# An antibody Fv against a CENP-V/GFA domain protein

An arginine on one of the target's strands lay beneath the antibody's CDR-H3 loop, among small hydrophobic side chains. The target is a CENP-V/GFA domain-containing protein from Pseudomonadota. All structures and binding effects here were computed, and none was measured.

Target: MEARCQCGQLSARLPGPSAVVIACHCSDCQRRSGAPFGVLAYYPEDRVGITGEATRYVRPTATGGTFETFFCPRCGSTVYARAGKHPTSIGIAVGAICDPTYPAPVRSVWEQSRHDWVVIPEPAQHFPQGRS

Starting Fv: VH: EVKLVESGGGLVKLGGSLKLSCAASGFKFIHYFMSWVRQTPEKRLELVAAIYPGGNYSYYPDTVKGLFTISRDNAKNTLYLQMSRLKSEDTALYYCTRGDFDIEYGLYIDYWGQGTSVTVSS VL: DIVLTQSTSSLSASLGDRVTITCRASQDIYGYLSWYQQRPDGTVKLLIYYASKLHSGVPSRFSGSGSGTDYSLTITNLEQEDIATYFCQQSYDEPPVTFGGGTKLEIK

In silico complex, binder last:
């Protein structure tokens, strides 16, 4: 299973689907994805093989720590991210997997910023903010 | 309180079929991973099937792939295991299990049922 | 598949003792290891997940430790209700998960 940028030079080899698929509606995830919400699938970092060149963007988070976004410098697609508070996990952009059979989100977080016309299906557990 | 109650076990002949059920209560069933774990007469535990909350993705080890089918009815809060072409090595106590998950901790089994016994006889 | 080995299949101890049960993985599992208690009546409960996290409602006399390939469950101040078989389970390769062979604990 592979996640890749539009041009293909930045890619991630994955062992299969993740159990931890999160839809996030916070403003940073909206701006990062360029869509009304972002979807990341989380893997143990050591199970993911990164190939190619990425540009790293670092921001602080509201809860402290950092959030790192990695995107292709050639085509601009975000492929993966890291949260400083989860140092052993890597988040893979589900759009970069580009597989319509990939498992649906199991959680939908920061729904207080969710666009009214966006519906995440019921199997996902819904939260106004992060899971707390 | 979380409750998982298995049923449908019993005596079945080699090559036969059996469908197990697990009634879930005390939690929002639709939000959790569910699985079947069996314990052999030698007391060894093994996962035989797992299913995602939406029911549209399932996992099977090679030993039962193509023979067992896990399914869930989220409206009835019920998990199923359809077993076919049963072999003597499928004789076991079958547990229904619930999986919870976290970004940091991954997927882990947090509750087990009492088990239902399946005996495959020649 | 990741193989988990519990080298001790049976262990006897006295009430009030401290016991340690070990589990070795065939490869690094990065702390993705759980411990389960199976009582003689067949009841199974989660004790520890992610190597050292105590599950809700589990007495604090239970603790887990380890990293890499080597993990352990420690029970302090052993009580009669602790008569059970203890299984380790890895969830690093999800799925499949795999289980250790179990360690049966008896009280003298």
């Amino acid at each position: 299973m592979e996640a890749r940028c539009q041009c293909g030079q930045l890619s991630a080899r994955l062992p299969g689907p993740s159990a931890v698929v999160i839809a996030c509606h916070c403003s940073d995830c909206q701006r990062r994805s360029g869509a009304p919400f972002g979807v990341l699938a989380y893997y143990p970092e050591d199970r993911v093989g990164i190939t190619g060149e990425a540009t790293r963007y670092v921001r602080p988070t509201a809860t402290g720590g950092t959030f790192e976004t990695f995107f292709c410098p050639r085509c601009g697609s975000t492929v993966y991210a890291r949260a400083g508070k989860h140092p052993t996990s890597i988040g893979i952009a589900v759009g970069a997997i580009c597989d319509p059979t990939y498992p649906a989100p199991v959680r939908s977080v920061w729904e207080q910023s969710r666009h009214d016309w966006v519906v995440i299906p019921e199997p996902a557990q819904h939260f106004p903010q992060g899971r707390s | 309180e979380v409750k998982l109650v298995e049923s449908g076990g019993g005596l079945v002949k080699l090559g036969g079929s059996l469908k197990l059920s697990c009634a879930a209560s005390g939690f929002k069933f639709i939000h959790y991973f569910m699985s079947w774990v069996r314990q052999t007469p030698e007391k060894r535990l093994e996962l035989v099937a797992a299913i995602y909350p939406g029911g549209n993705y399932s996992y099977y080890p090679d030993t039962v792939k193509g023979l067992f089918t896990i399914s869930r009815d989220n409206a009835k809060n019920t998990l199923y295991l359809q077993m076919s072409r049963l072999k003597s090595e499928d004789t076991a106590l079958y547990y229904c299990t619930r999986g919870d998950f976290d970004i940091e901790y991954g997927l882990y089994i947090d509750y087990w049922g009492q088990g239902t016994s399946v005996t495959v006889s020649s | 598949d990741i193989v988990l080995t519990q080298s001790t299949s049976s262990l006897s101890a006295s009430l009030g003792d401290r016991v340690t049960i070990t589990c070795r993985a065939s490869q690094d599992i990065y702390g993705y290891l759980s411990w389960y208690q199976q009582r003689p009546d067949g009841t199974v409960k989660l004790l520890i997940y992610y190597a050292s996290k105590l599950h809700s409602g589990v007495p604090s006399r239970f603790s887990g430790s380890g990293s890499g390939t080597d993990y352990s469950l420690t029970i302090t101040n052993l009580e009669q209700e602790d008569i059970a078989t203890y299984f380790c389970q890895q969830s690093y390769d999800e799925p499949p998960v795999t289980f250790g062979g179990g360690t049966k604990l008896e009280i003298k």

Numbering is sequential along each chain. Binder residues carry VH or VL; unprefixed residues, such as that arginine, R107, are the target's.

## Design 1

The VH Y52K, F101G and I103L variant was predicted to bind far worse than the start. No reliable pose emerged. VH F101 had lain against V20, V106 and R107, VH Y52 against S18, A19 and P103, and VH I103 against I22, Y42 and H86. Losing both rings probably removed much nonpolar contact.

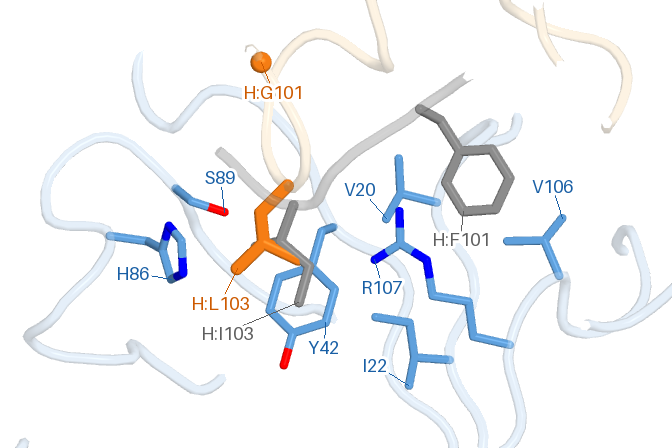
VH I103L and F101G near V20, I22 and R107, with old side chains gray, new ones orange and target residues blue. Only one of the repeated predictions is pictured each time, with dashes for its possible hydrogen bonds; only those that persist from model to model count as bonds in the text.

## Design 2

Relative to the running best, VH H31F and Y57K with VL E94L seemed to strongly disfavor the modelled complex. Its geometry was uncertain. VH H31 had touched Q125, and VL E94 was peripheral. Lysine may poorly replace VH Y57, whose ring met P17 and P103.

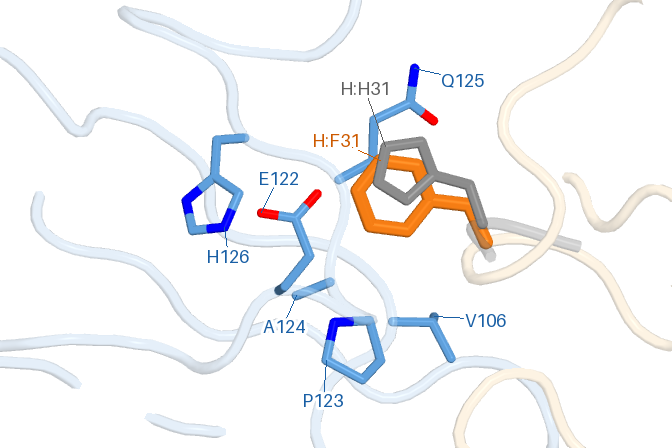
VH H31F, laid onto the earlier pose, near P123 and Q125.

## Design 3

With VH Y52N and VL I29L, predicted affinity fell. The tyrosine had hydrogen-bonded to the S18 backbone and covered A19 and P103; asparagine only grazed P103, probably being too short. VL position 29 made no steady contact either way, and a new bond from VL E94 to the A19 backbone did not compensate.

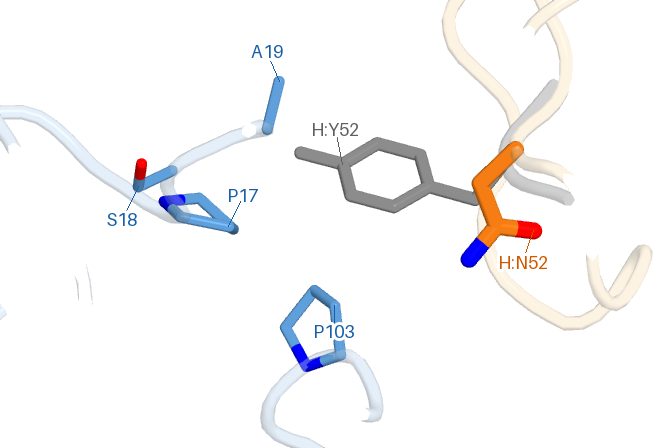
VH Y52N beside S18, A19 and P103.

## Design 4

The variant with VH I103L, VH L107T and VL Y32L was predicted to bind much worse. It could not be placed reliably. The original residues had met the patch around I22, A19 and P44 respectively, so several nonpolar contacts were reshaped at once.

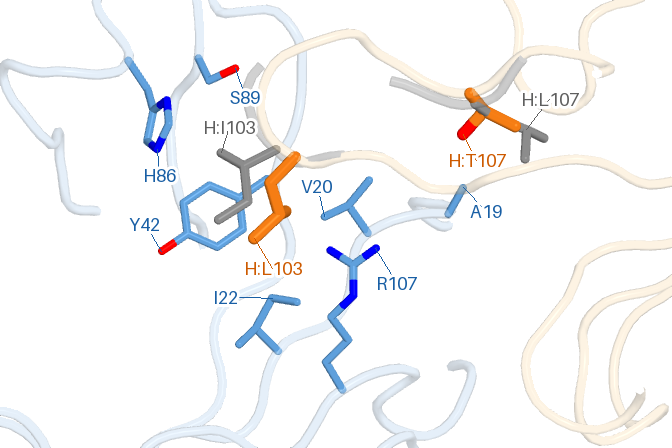
VH I103L and L107T, laid onto the earlier pose, near A19, I22 and Y42.

## Design 5

VH Y52M and E104R with VL Y30N appeared to weigh heavily against the computed complex. No dependable pose remained. Methionine lacks the hydroxyl that could bond to the S18 backbone, the charge beside H86 was reversed, and the ring against D46 was removed; any might have contributed.

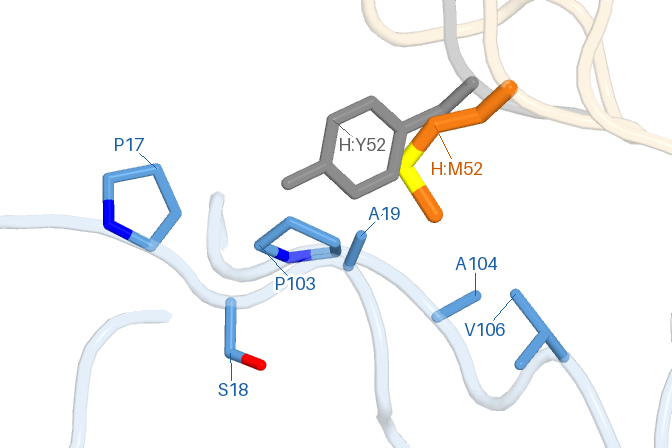
VH Y52M near S18, A19 and P103.

## Design 6

With VH F33W, VH G54Q and VL Y30N, expected affinity dropped sharply. The arrangement was unresolved. VH F33 had fitted against A19 and V106, while VH G54 skimmed P123, so larger side chains may have crowded this region.

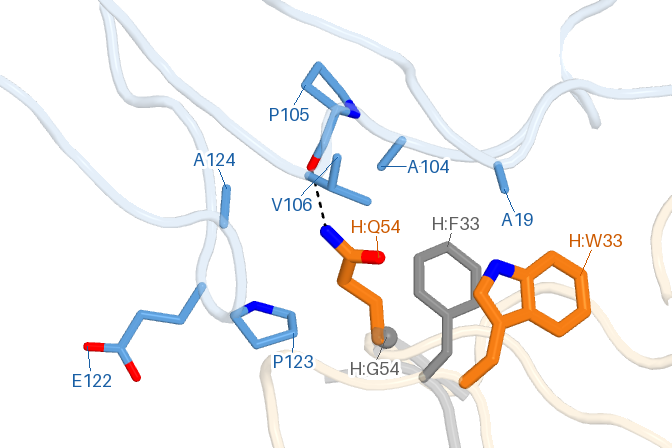
VH G54Q and F33W near A19, V106 and P123.

## Design 7

The variant combining VH F33Y, VH F101Q and VL Y92E was predicted to bind far worse. Without a trustworthy pose, I can only infer that added polarity suited V20 and V106 poorly. VL Y92 also gave up the ring that had met P44 and R47.

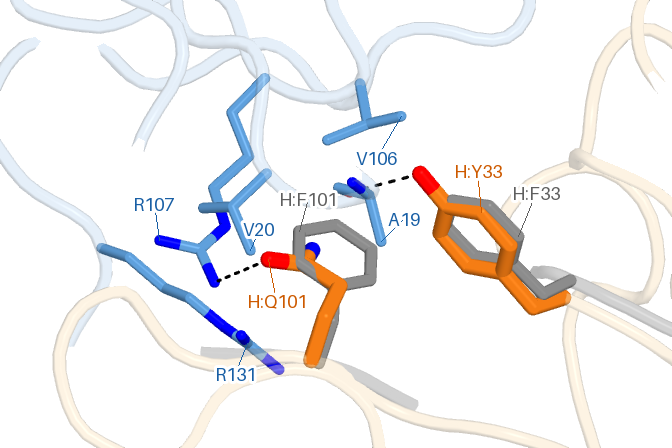
VH F101Q and F33Y near V20, V106 and R107.

## Design 8

Relative to the running best, VH F101I and E104T seemed to strongly favor the modelled complex. Isoleucine kept the phenylalanine's contacts, reached A19 and added a backbone hydrogen bond to R131. Threonine hydrogen-bonded to H86, which glutamate had merely rested against. Compact side chains perhaps seated CDR-H3 better, though neither was tested alone. Both were carried forward in the new running best.

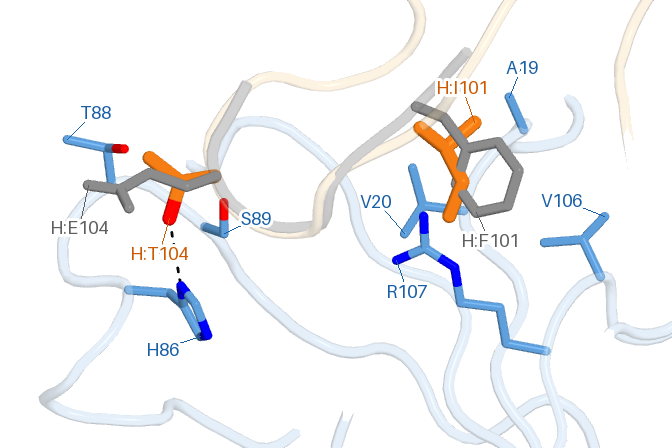
VH F101I and E104T near A19, V20, H86 and R107.

## Design 9

With VH I30V, VH I101W and VL D93L, predicted affinity fell steeply. Valine lost contact with E122. Tryptophan reached I22 but lost A19 and the backbone bonds to R107 and R131, suggesting excess bulk. Leucine abolished the salt bridge to R47, and VL Y50 lost its bond to T88.

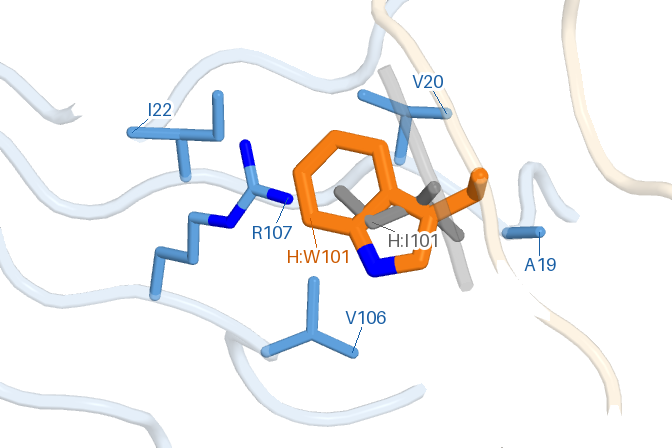
VH I101W near V20, I22, V106 and R107.

## Design 10

The VH I30M and F33M variant was predicted to bind much worse. VH M30 still met E122 and P123, but VH M33 left V106 and scarcely reached A19. The bond from VH Y52 to S18 and the salt bridge from VH D100 to R107 also went, so the ring may have braced its neighbors.

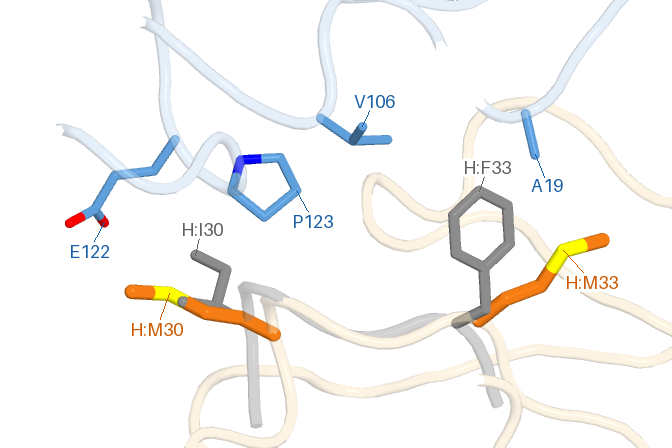
VH I30M and F33M near A19, V106, E122 and P123.

## Design 11

VH P53G and D100T seemed to strongly disfavor complex formation in the model. No pose was convincing. Proline had touched V106 and presumably stiffened CDR-H2, while neutral threonine could not reproduce the aspartate's salt bridges to R107 and R131.

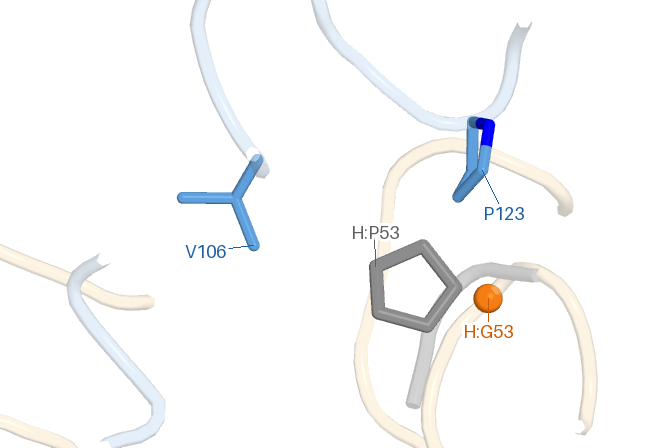
VH P53G near V106 and P123.

## Design 12

With VL Y30S, E94Q and P96A, predicted affinity rose. Serine hydrogen-bonded to D46, where tyrosine had only leaned, and VL Y92 also bonded to D46. Glutamine lost the glutamate's bond to the A19 backbone, and VL position 96 stayed out of steady contact. Better pairing with D46 may explain the gain. All three edits joined the running best.

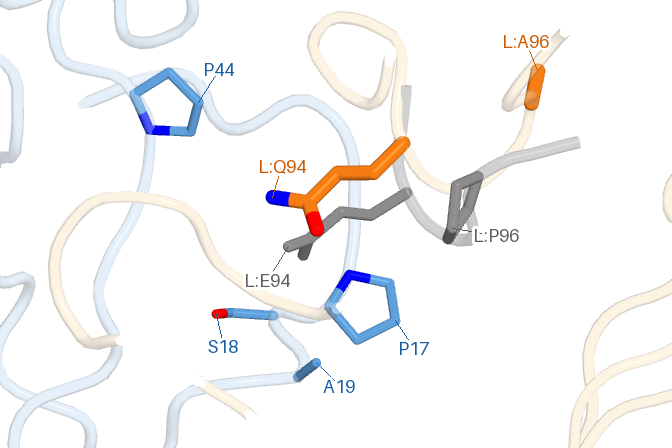
VL E94Q and P96A near S18, A19 and P44.

## Design 13

The VH Y52F, D100A and T104I variant was predicted to bind far worse. Phenylalanine still covered A19 and P103 but lost the S18 backbone bond. Alanine gave up the bridges to R107 and R131, and isoleucine touched H86 without bonding. Nonpolar contact apparently could not replace these polar links.

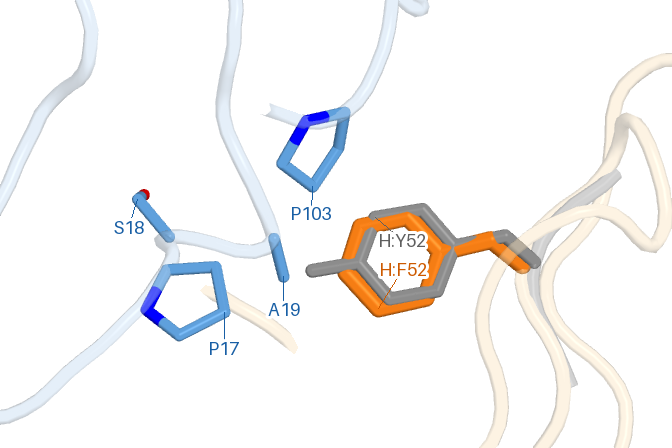
VH Y52F beside S18, A19 and P103.

## Design 14

Relative to the running best, VH P53F and VL Y92E seemed to strongly disfavor the computed complex. Phenylalanine added contacts with A19 and P123, but VH F33 lost V106 and VH Y52 shifted its bond from S18 to P17. Glutamate replaced a hydrogen bond to D46 with a nearby like charge, probably a repulsive one.

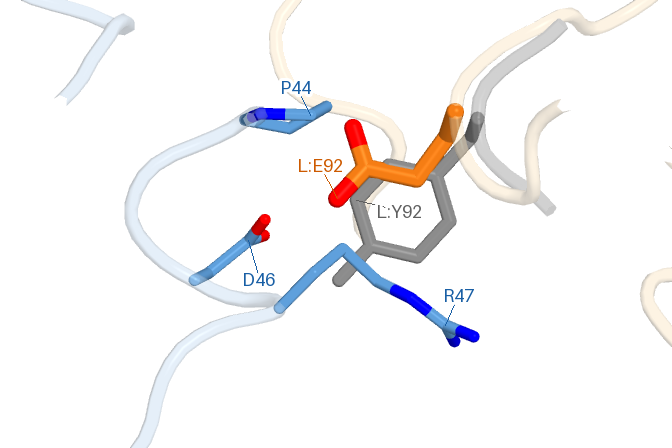
VL Y92E near P44, D46 and R47.

## Design 15

With VH P53W and VL Y32N, expected affinity fell sharply. The complex could not be modelled reliably. Tryptophan may have been too large beside V106, and asparagine offered no ring for P44.

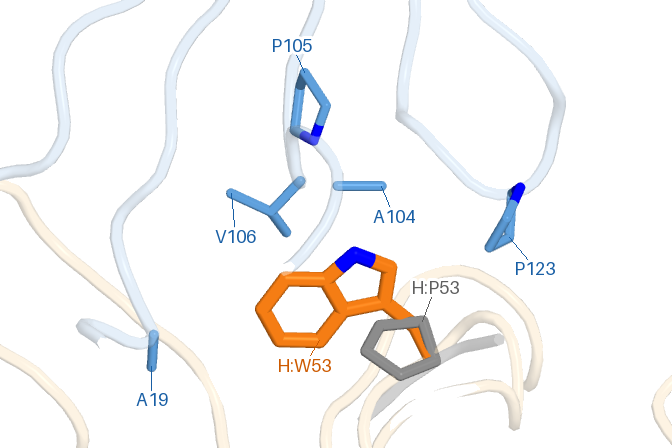
VH P53W near A19, V106 and P123.

## Design 16

The VH H31L and T104L variant was predicted to bind much worse. The leucines touched P123 to Q125 and H86 respectively, but the hydrogen bonds to the P123 backbone and H86 were gone. These sites seem to want polar partners.

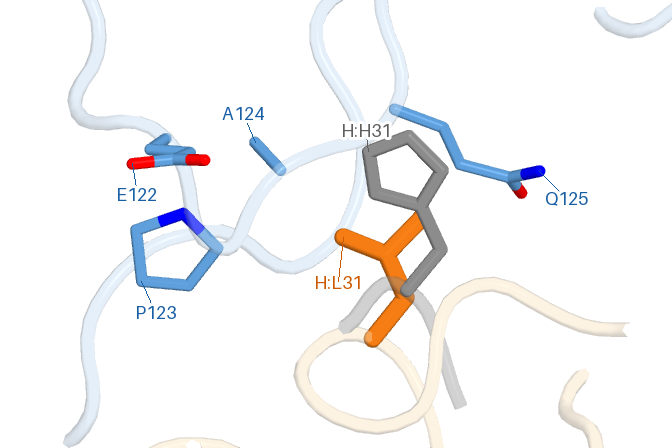
VH H31L near P123, A124 and Q125.

## Design 17

VL Y32W and P95L appeared to favor the modelled complex over the running best. Tryptophan lay against P44, as tyrosine had, and leucine brushed A19, where proline had made no steady contact. VH H31 traded its P123 bond for E122, VL Q27 bonded to R47, and VH P53 and I101 left V106. These mixed shifts do not clearly explain the gain. Both edits were kept.

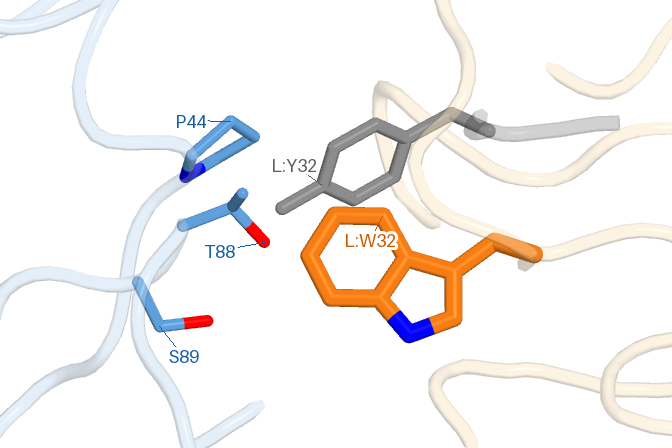
VL Y32W near P44, T88 and S89.

## What the target wants

Design 17 was the overall best, with a confidently modelled interface and predicted binding far better than the start. It carried VH F101I and E104T, and VL Y30S, Y32W, E94Q, P95L and P96A.

Final Fv: VH: EVKLVESGGGLVKLGGSLKLSCAASGFKFIHYFMSWVRQTPEKRLELVAAIYPGGNYSYYPDTVKGLFTISRDNAKNTLYLQMSRLKSEDTALYYCTRGDIDITYGLYIDYWGQGTSVTVSS VL: DIVLTQSTSSLSASLGDRVTITCRASQDISGWLSWYQQRPDGTVKLLIYYASKLHSGVPSRFSGSGSGTDYSLTITNLEQEDIATYFCQQSYDQLAVTFGGGTKLEIK

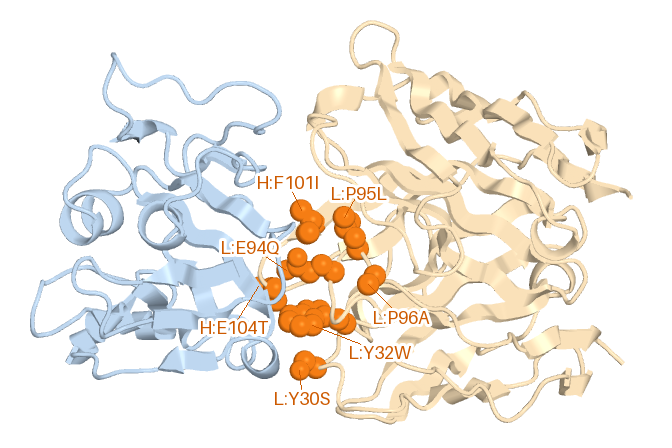
The final complex, with the target pale blue, the binder pale orange and side chains differing from the start as orange spheres.

Since edits came in groups, individual preferences remain inferences. In CDR-H3, the predictions favor aspartate at VH 100 for R107 and R131, isoleucine at VH 101 by A19 and V20 and at VH 103 by I22 and Y42, and a small hydrogen-bonding residue at VH 104 for H86. Nearby they favor polar VH H31, the rings of VH F33, Y52 and Y57, and compact VH P53.

On the other chain, they favor an aromatic at VL 32 over P44, VL Y92 for D46, and VL D93 for R47. Small polar VL S30 and Q94 fitted too, though their partners shifted: in the final model the serine met T88, and the glutamine bonded to S18 and the A19 and Y42 backbones.

The predictions argue against bulky rings at VH 53, tryptophan at VH 101, acid beside D46, and replacing the polar links of VH H31, Y52, D100 or T104 with purely hydrophobic contact.